The target was an anti-sigma factor from Rhodococcus.

Target sequence: MTTFDRSISTPLTRMAELTVPAVPSQLGVLRAVTRLGARQLRLSNDARADLVLAVDEAAGTLLGIARSPSSLSCTLEITTGEVFTAAVSATAREPLGPTTCSFEWFVLQALVDGVTVEQCPQVGNDNWSVRIVLEKALGTA

Starting minibinder sequence: MSDDDDDDDDDEEDVEFYFKYFERRIEEIKAAAGGNPDLVKFFIDEFLAWILRRRDWFDAEDFRRLLKAYESFAEEVLKDQ

Backbone model:
């Protein structure tokens, strides 16, 4: 028996999910939603600002490679009391390049506790699905 | 009608958000460089490139304000070398 289940795993609570056009003028919407979500967390004001900056930086990075027209999707989640997760995704014309030593990567690593890039080519076209996942541990500050 | 709308500070306009970002950048550059002047210069140059890639995000006046803020930050950080 090899069922793939996580019935006992820590549950996720979705705090927000939104999709906006992939254009710079919509980053303010992502910042506002992230700011509202971060207000609910036990974090210092500086750490809350860091989350907003991290989402803005991740979304801005995706805008540099996003198809036109397309959308940015953002989800904010909490894993039961311990980890806040913001995931930003886009349909891109190319994958993100090497992530080492870039200023954008350095910035994200300094603002949050974990940064993961998930990307793969889409079937049947030249697009890429690209997702940047940001994690912030709660209760450590 | 008159300008008696006073709730704009909750919106935090794009340029003001990035001015707060500059202050944070100075702290992070100093920490990451660990007193190494070659790393300080590298991060200062990379920060300018970051700003220049976003030129189309701002009108000309806001972009000029960002560049002037960058120059002030860069001068201050490099003086500490």
């Amino acid at each position: 028996m090899t069922t793939f289940d996580r019935s006992i795993s820590t549950p996720l609570t979705r705090m927000a999910e939104l999709t906006v056009p992939a254009v710079p003028s919509q980053l303010g919407v992502l910042r506002a939603v992230t700011r509202l979500g971060a207000r609910q967390l036990r974090l210092s004001n500086d750490a809350r600002a860091d989350l907003v900056l991290a989402v803005d930086e991740a979304a801005g990075t995706l805008l540099g490679i996003a198809r036109s027209p397309s959308s940015l999707s953002c989800t904010l989640e909490i894993t039961t009391g311990e980890v806040f997760t913001a995931a930003v995704s886009a349909t891109a014309r190319e994958p993100l390049g090497p992530t080492t030593c870039s200023f954008e990567w350095f910035v994200l690593q300094a603002l949050v506790d974990g940064v993961t890039v998930e990307q793969c080519p889409q079937v049947g076209n030249d697009n890429w699905s690209v997702r940047i996942v940001l994690e912030k541990a709660l209760g450590t500050a | 009608m008159s300008d008696d709308d006073d709730d704009d500070d909750d919106d935090e306009e794009d340029v003001e958000f990035y001015f707060k970002y500059f202050e944070r950048r100075i702290e992070e550059i100093k920490a990451a460089a660990g007193g190494n002047p070659d790393l300080v210069k590298f991060f200062i140059d990379e920060f300018l490139a970051w700003i220049l890639r976003r030129r189309d995000w701002f009108d000309a006046e806001d972009f000029r304000r960002l560049l002037k803020a960058y120059e002030s930050f860069a001068e201050e950080v490099l003086k500490d070398q």

Nothing was measured: all structures and effects on binding were computed predictions.

In trial 1, predicted affinity after R25T/F43V/R53E stood below that of the starting design, which remained the running best. The binder's Arg25 had rested against target Phe103 and Val107, its Phe43 against target Phe106, and its Arg53 had formed a salt bridge with target Glu104. Smaller side chains and a reversed charge could each have hurt, but the variant could not be placed reliably on the target.

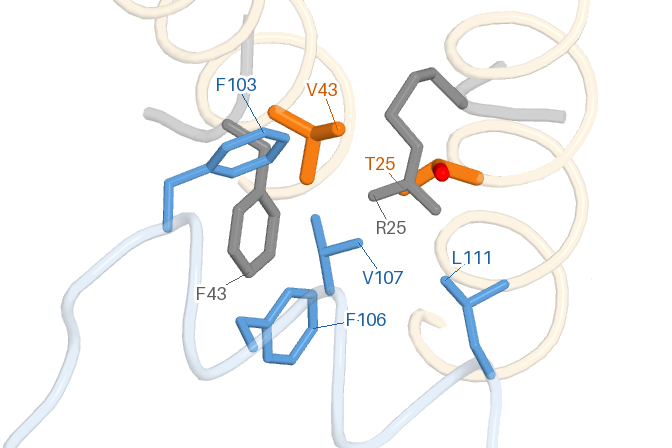
R25T/F43V near target Phe103, Phe106 and Val107, with old side chains gray, new ones orange and target residues blue. These views use one predicted model apiece and draw its polar contacts as dashes; the text follows the consensus of the predictions, so the two can differ.

Trial 2 tested F17I/E28W/R54T. Judged against the running best, the variant's predicted hold was looser. Binder Phe17 had contacted target Arg31, Val52, Leu53 and Asp56, binder Glu28 had grazed target Leu111, and binder Arg54 had paired with target Glu57. The new contacts were uncertain, and no single mutation could be blamed.

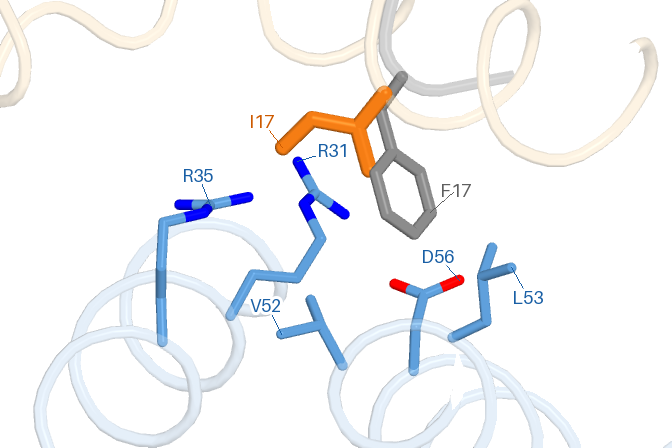
F17I overlaid on the earlier pose, beside target Arg31, Val52, Leu53 and Asp56.

The D14A/R53M/R54T variant of trial 3, built from the running best, was predicted to be the weaker binder. It removed the charges through which binder Asp14, Arg53 and Arg54 had paired with target Arg31, Glu104 and Glu57, respectively. Lost charge complementarity was a plausible cause, although no dependable structure of the complex emerged.

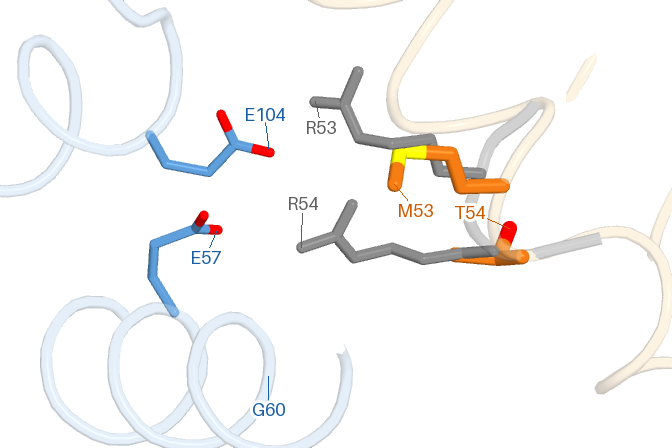
R53M/R54T overlaid on the earlier pose, beside target Glu57, Gly60 and Glu104.

In trial 4, the modelled effect of E12S/F43H/R54Q was to reduce binding relative to the running best. Neutral side chains replaced the salt-bridge partners of target Arg35 and Glu57, and a more polar ring replaced the phenylalanine facing target Phe106. How the variant sat on the target was unresolved.

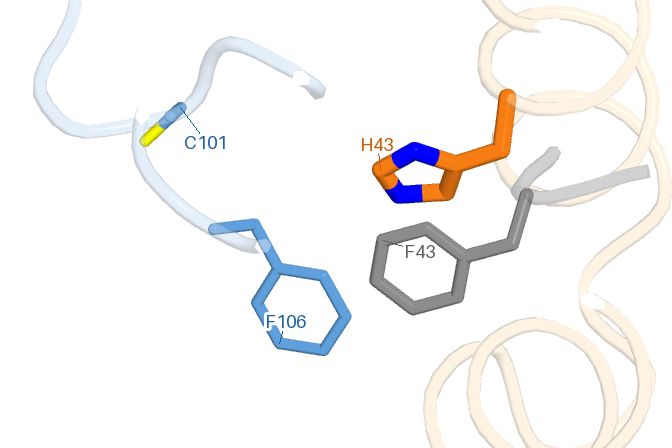
F43H with target Cys101 and Phe106.

What Y21I/E46K/R53D did in trial 5 was lower predicted binding. Binder Tyr21 had lain against target Leu53 and Val107, and binder Glu46 against target Phe103. Aspartate at binder position 53 may have repelled the arginine's former partner, target Glu104, but the modelled arrangement was too uncertain to show this.

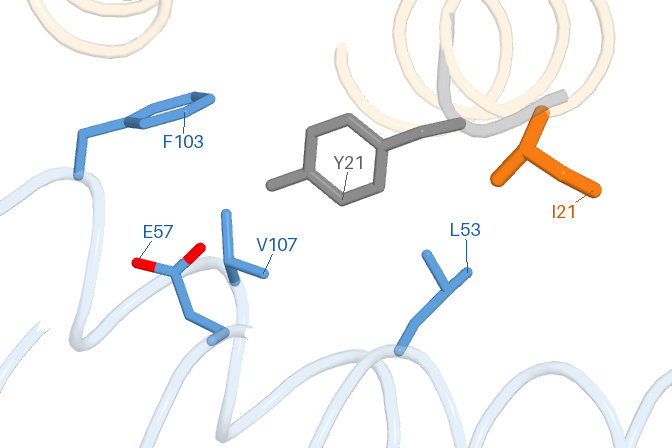
Y21I overlaid on the earlier pose, beside target Leu53, Glu57, Phe103 and Val107.

In trial 6, predicted binding after R25K/E28I/D45A was far better than that of the running best. In the binder's second helix, Lys25 formed a salt bridge with target Glu57, whereas arginine had lain against target Phe103 and Val107. Binder Ile28 settled against target Val107, Ala110 and Leu111, a nonpolar patch that probably suited it better than glutamate. Binder position 45 made no lasting contact before or after, while binder Arg24 gained contact with target Leu111 and lost a salt bridge to target Asp46. The mutations were not tested separately, and all were carried forward in the new running best.

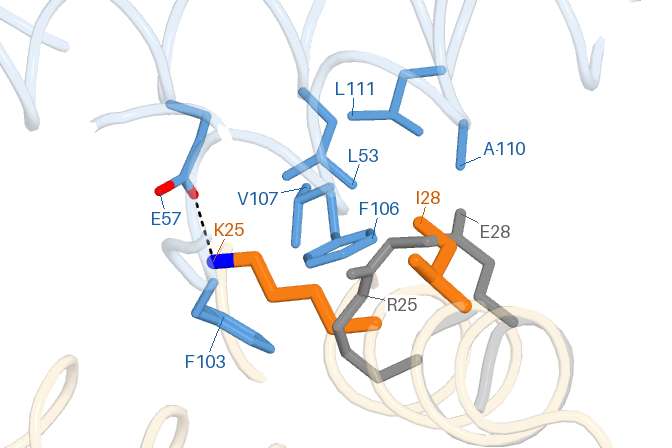
R25K/E28I with target Glu57, Phe103, Val107, Ala110 and Leu111.

Computed affinity after E46A, in trial 7, fell below that of the running best. Both glutamate and alanine at this site in the binder's third helix touched target Phe103, so the contacts did not explain the loss. The longer side chain may have covered more of the ring.

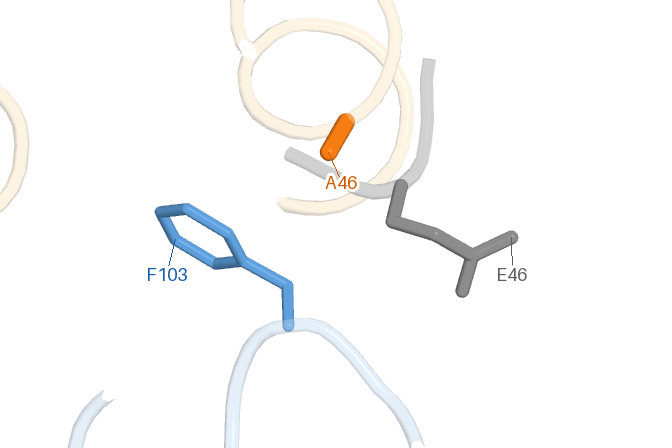
E46A beside target Phe103.

Trial 8 introduced R24I, and the modelled hold on the target was far looser than that of the running best. Binder Arg24 had formed a salt bridge with target Asp50 while leaning on target Leu53 and Leu111. Isoleucine kept only the Leu53 contact, suggesting that the site needed the charge and reach of arginine.

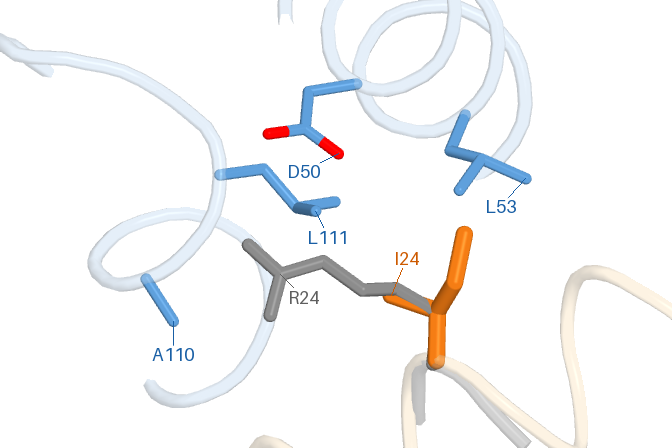
R24I with target Asp50, Leu53, Ala110 and Leu111.

For trial 9, D14E/I29V/W50F was built from the running best and was predicted to be much the weaker binder. Binder Glu14 preserved the salt bridge with target Arg31, and binder Val29 still touched target Phe103. Binder Phe50, however, retained only the contact with target Glu104, losing tryptophan's hydrogen bond to target Glu57 and its packing against Glu57 and Phe103. Binder Tyr18 also stopped packing against target Asp56. The contacts pointed toward position 50, although that mutation was not isolated.

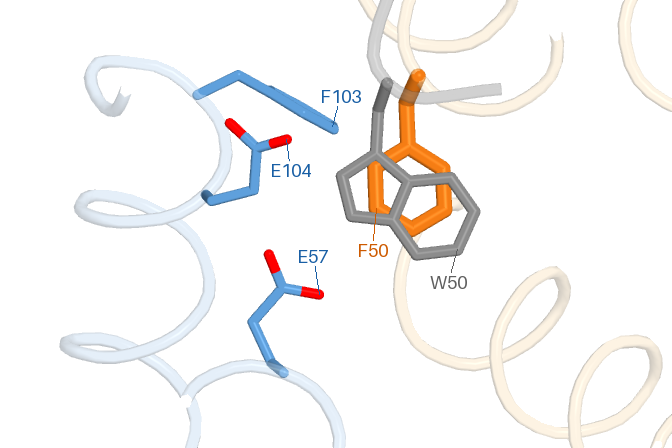
W50F with target Glu57, Phe103 and Glu104.

In trial 10, the computed effect of F43V/W50Y/R53H was a large reduction in binding relative to the running best. Binder position 43 switched from target Phe106 to Phe103, and binder His53 did not maintain the pairing with target Glu104. Despite its hydroxyl, binder Tyr50 made no hydrogen bond to target Glu57 and only brushed target Asp56. Binder Tyr18 also lost its hold on Asp56, and binder Arg24 left target Leu111, so the damage appeared to be widespread.

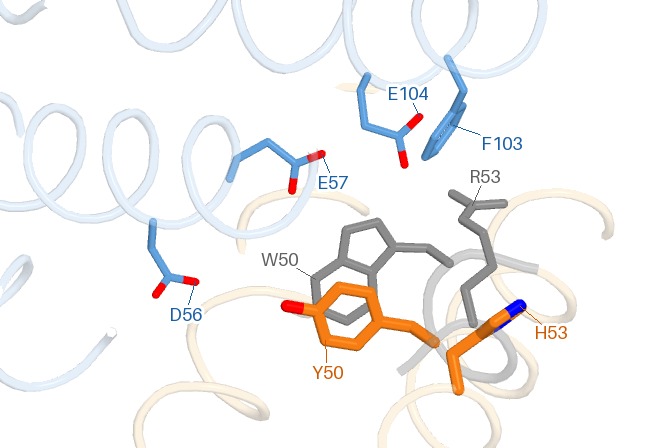
W50Y/R53H with target Asp56, Glu57, Phe103 and Glu104.

What W50Q did in trial 11 was boost predicted binding, and the variant became the running best. Binder Gln50 kept the hydrogen bond to target Glu57 and the contact with target Phe103, and added a hydrogen bond to target Glu104. An amide can donate to both carboxylates, which suggested that well-placed donors mattered more here than aromatic bulk. This agreed with the phenylalanine and tyrosine variants, which had made neither bond.

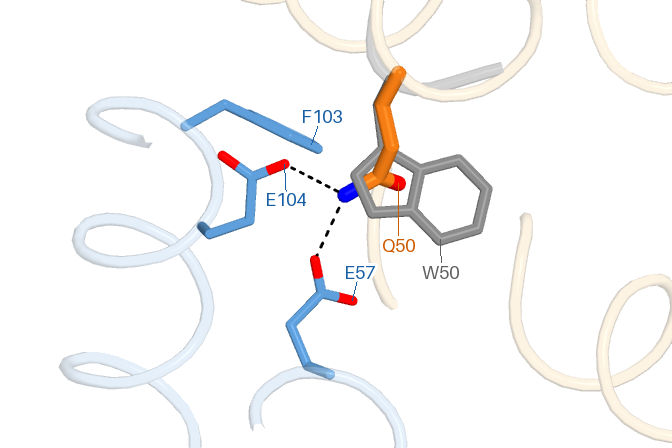
W50Q with target Glu57, Phe103 and Glu104.

Trial 12 tested F43L, whose predicted hold was neither firmer nor looser than that of the running best. Binder Leu43 stayed against target Phe106 but gave up target Phe103. Elsewhere, binder Tyr21 traded contact with target Ala49 for packing and a hydrogen bond with target Glu57, and binder Ile28 lost target Phe106. These shifts may have balanced out, and the mutation was not adopted in this trial.

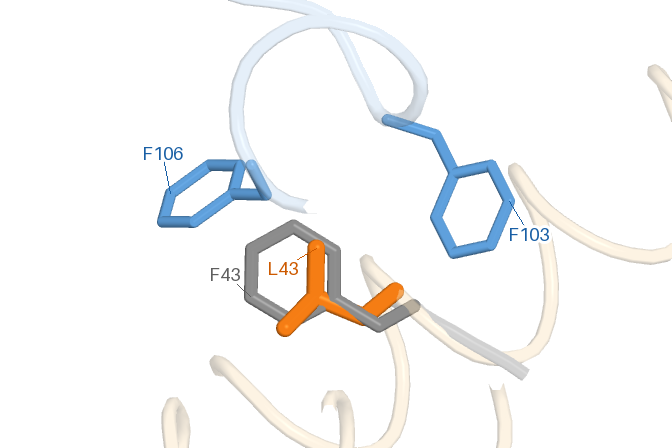
F43L with target Phe103 and Phe106.

Expected affinity after D5E, in trial 13, stood level with that of the running best, which was retained. Neither acidic residue at this site in the binder's first helix engaged the target consistently.

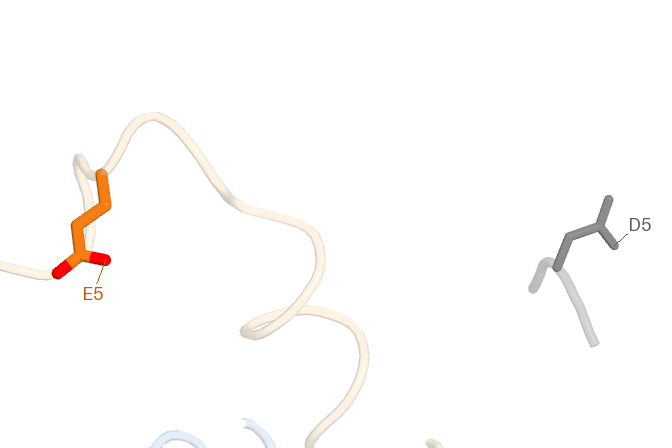
D5E with the old binder overlaid on the new pose and no target residue near enough to draw.

In trial 14, the F17L variant's modelled grip was far looser than that of the running best. Binder Phe17 had spanned target Arg31, Leu53 and Asp56, whereas leucine touched only target Ala49. Binder Arg24 also lost target Leu111. The shorter, branched side chain apparently could not reach across the surface that the ring had covered.

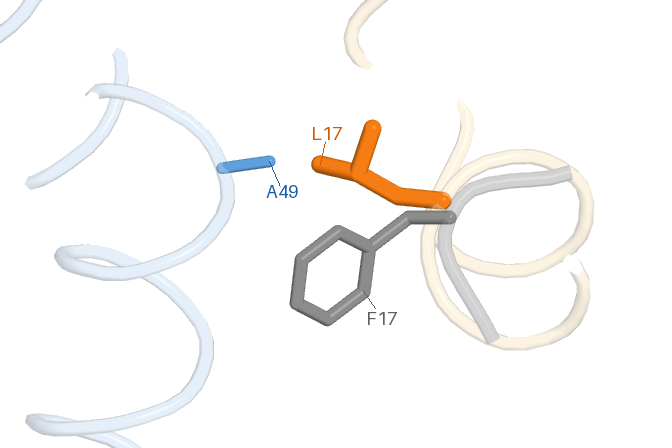
F17L near target Ala49, with the old binder overlaid on the new pose.

The R54Q variant, made from the running best in trial 15, was predicted to be the weaker binder. Binder Arg54 had paired with target Glu57 and rested on target Gly60, while glutamine found no stable partner. Either the lost charge or the shorter reach could have accounted for the decline.

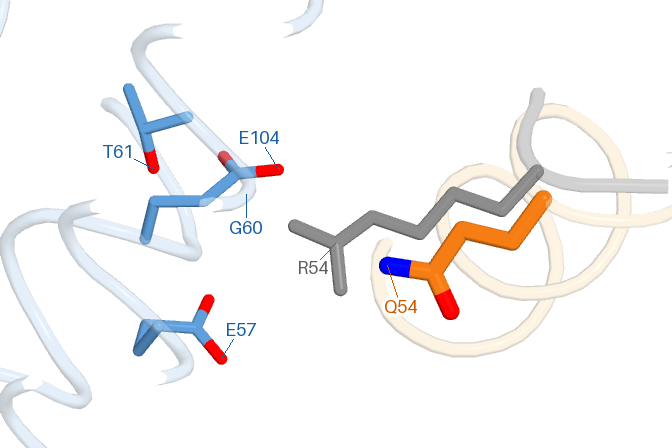
R54Q with target Glu57, Gly60, Thr61 and Glu104.

In trial 16, the predicted effect of F22M/F43L/Y70F was to improve binding, and the variant became the running best. Binder positions 22 and 70 had no persistent target contact before or after, and binder Leu43 again kept target Phe106 but not Phe103. Binder Lys25 gained contact with target Leu53, while binder Arg24 and Ile28 lost target Leu111 and Phe106, respectively. Binder Arg54 lost its salt bridge to target Glu57, which therefore seemed dispensable in this design. The contacts did not explain the gain. Because F43L alone had been neutral, the other mutations probably contributed, perhaps through packing within the binder.

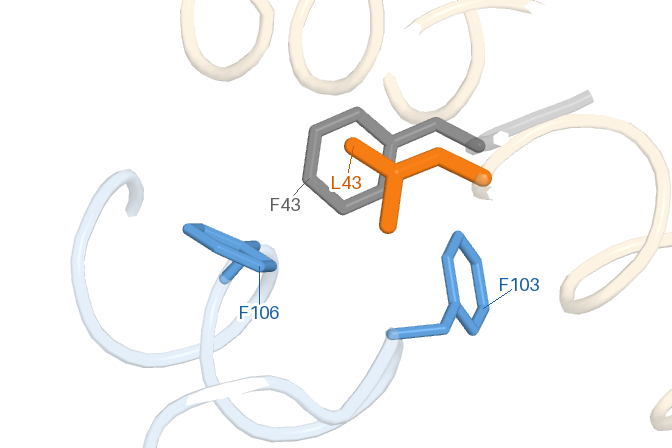
F43L beside target Phe103 and Phe106.

Computed binding after D14N/F17M/E46Q, in trial 17, was on par with that of the running best, and the mutations were not kept. Binder Asn14 replaced the salt bridge to target Arg31 with hydrogen bonds to that residue and the backbone of target Pro24. Binder Met17 kept only Arg31 among the ring's partners, and binder Gln46 stayed on target Phe103 while adding a hydrogen bond to target Ser102. Binder Tyr18 lost its hydrogen bonds to target Arg31 and Asp56, binder Tyr21 came to rest against both, and binder Lys25 reached target Val107. The new contacts may have offset the losses.

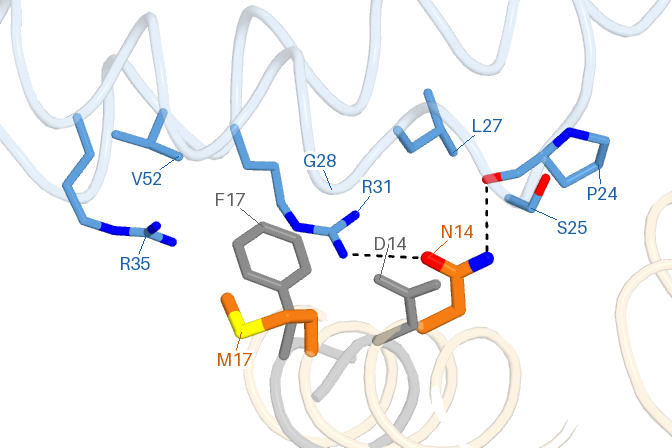
D14N/F17M with target Pro24, Arg31 and Val52.

The best design overall came from trial 16. It carried F22M/R25K/E28I/F43L/D45A/W50Q/Y70F, had a confidently modelled interface, and was predicted to bind far better than the starting design.

Final sequence: MSDDDDDDDDDEEDVEFYFKYMERKIEIIKAAAGGNPDLVKFLIAEFLAQILRRRDWFDAEDFRRLLKAFESFAEEVLKDQ

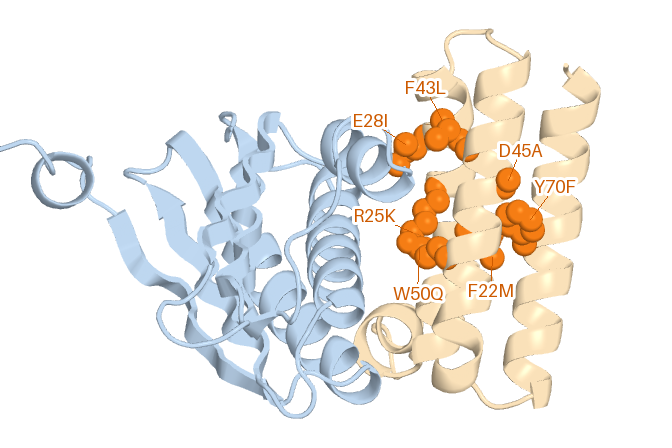
The final complex, with the target pale blue, the binder pale orange and side chains that differ from the start as orange spheres.

The predictions favored a binder whose second and third helices covered the target's nonpolar surface and complemented the charges around it. Hydrophobic side chains suited binder position 28, where isoleucine met target Val107, Ala110 and Leu111, and position 43, where leucine or phenylalanine met target Phe106. Binder Ile29, Glu46 and Phe47 lay against target Phe103. Phenylalanine was favored at binder position 17, across target Arg31, Val52, Leu53 and Asp56, although methionine was tolerated alongside other mutations.

Against the target's acidic residues, the predictions favored positive charges and hydrogen-bond donors: binder Arg24 for target Asp50, binder Lys25 for target Glu57, binder Arg53 for target Glu104, and binder Gln50 between those glutamates. Binder Asp14 and Tyr18 supplied polar partners for target Arg31. The predictions argued most strongly against isoleucine at binder position 24 and leucine at 17, and also against alanine at 46 and glutamine at 54. With less certainty, because these mutations came only in combinations, they disfavored phenylalanine or tyrosine at binder position 50, valine or histidine at 43, and replacement of binder Arg53.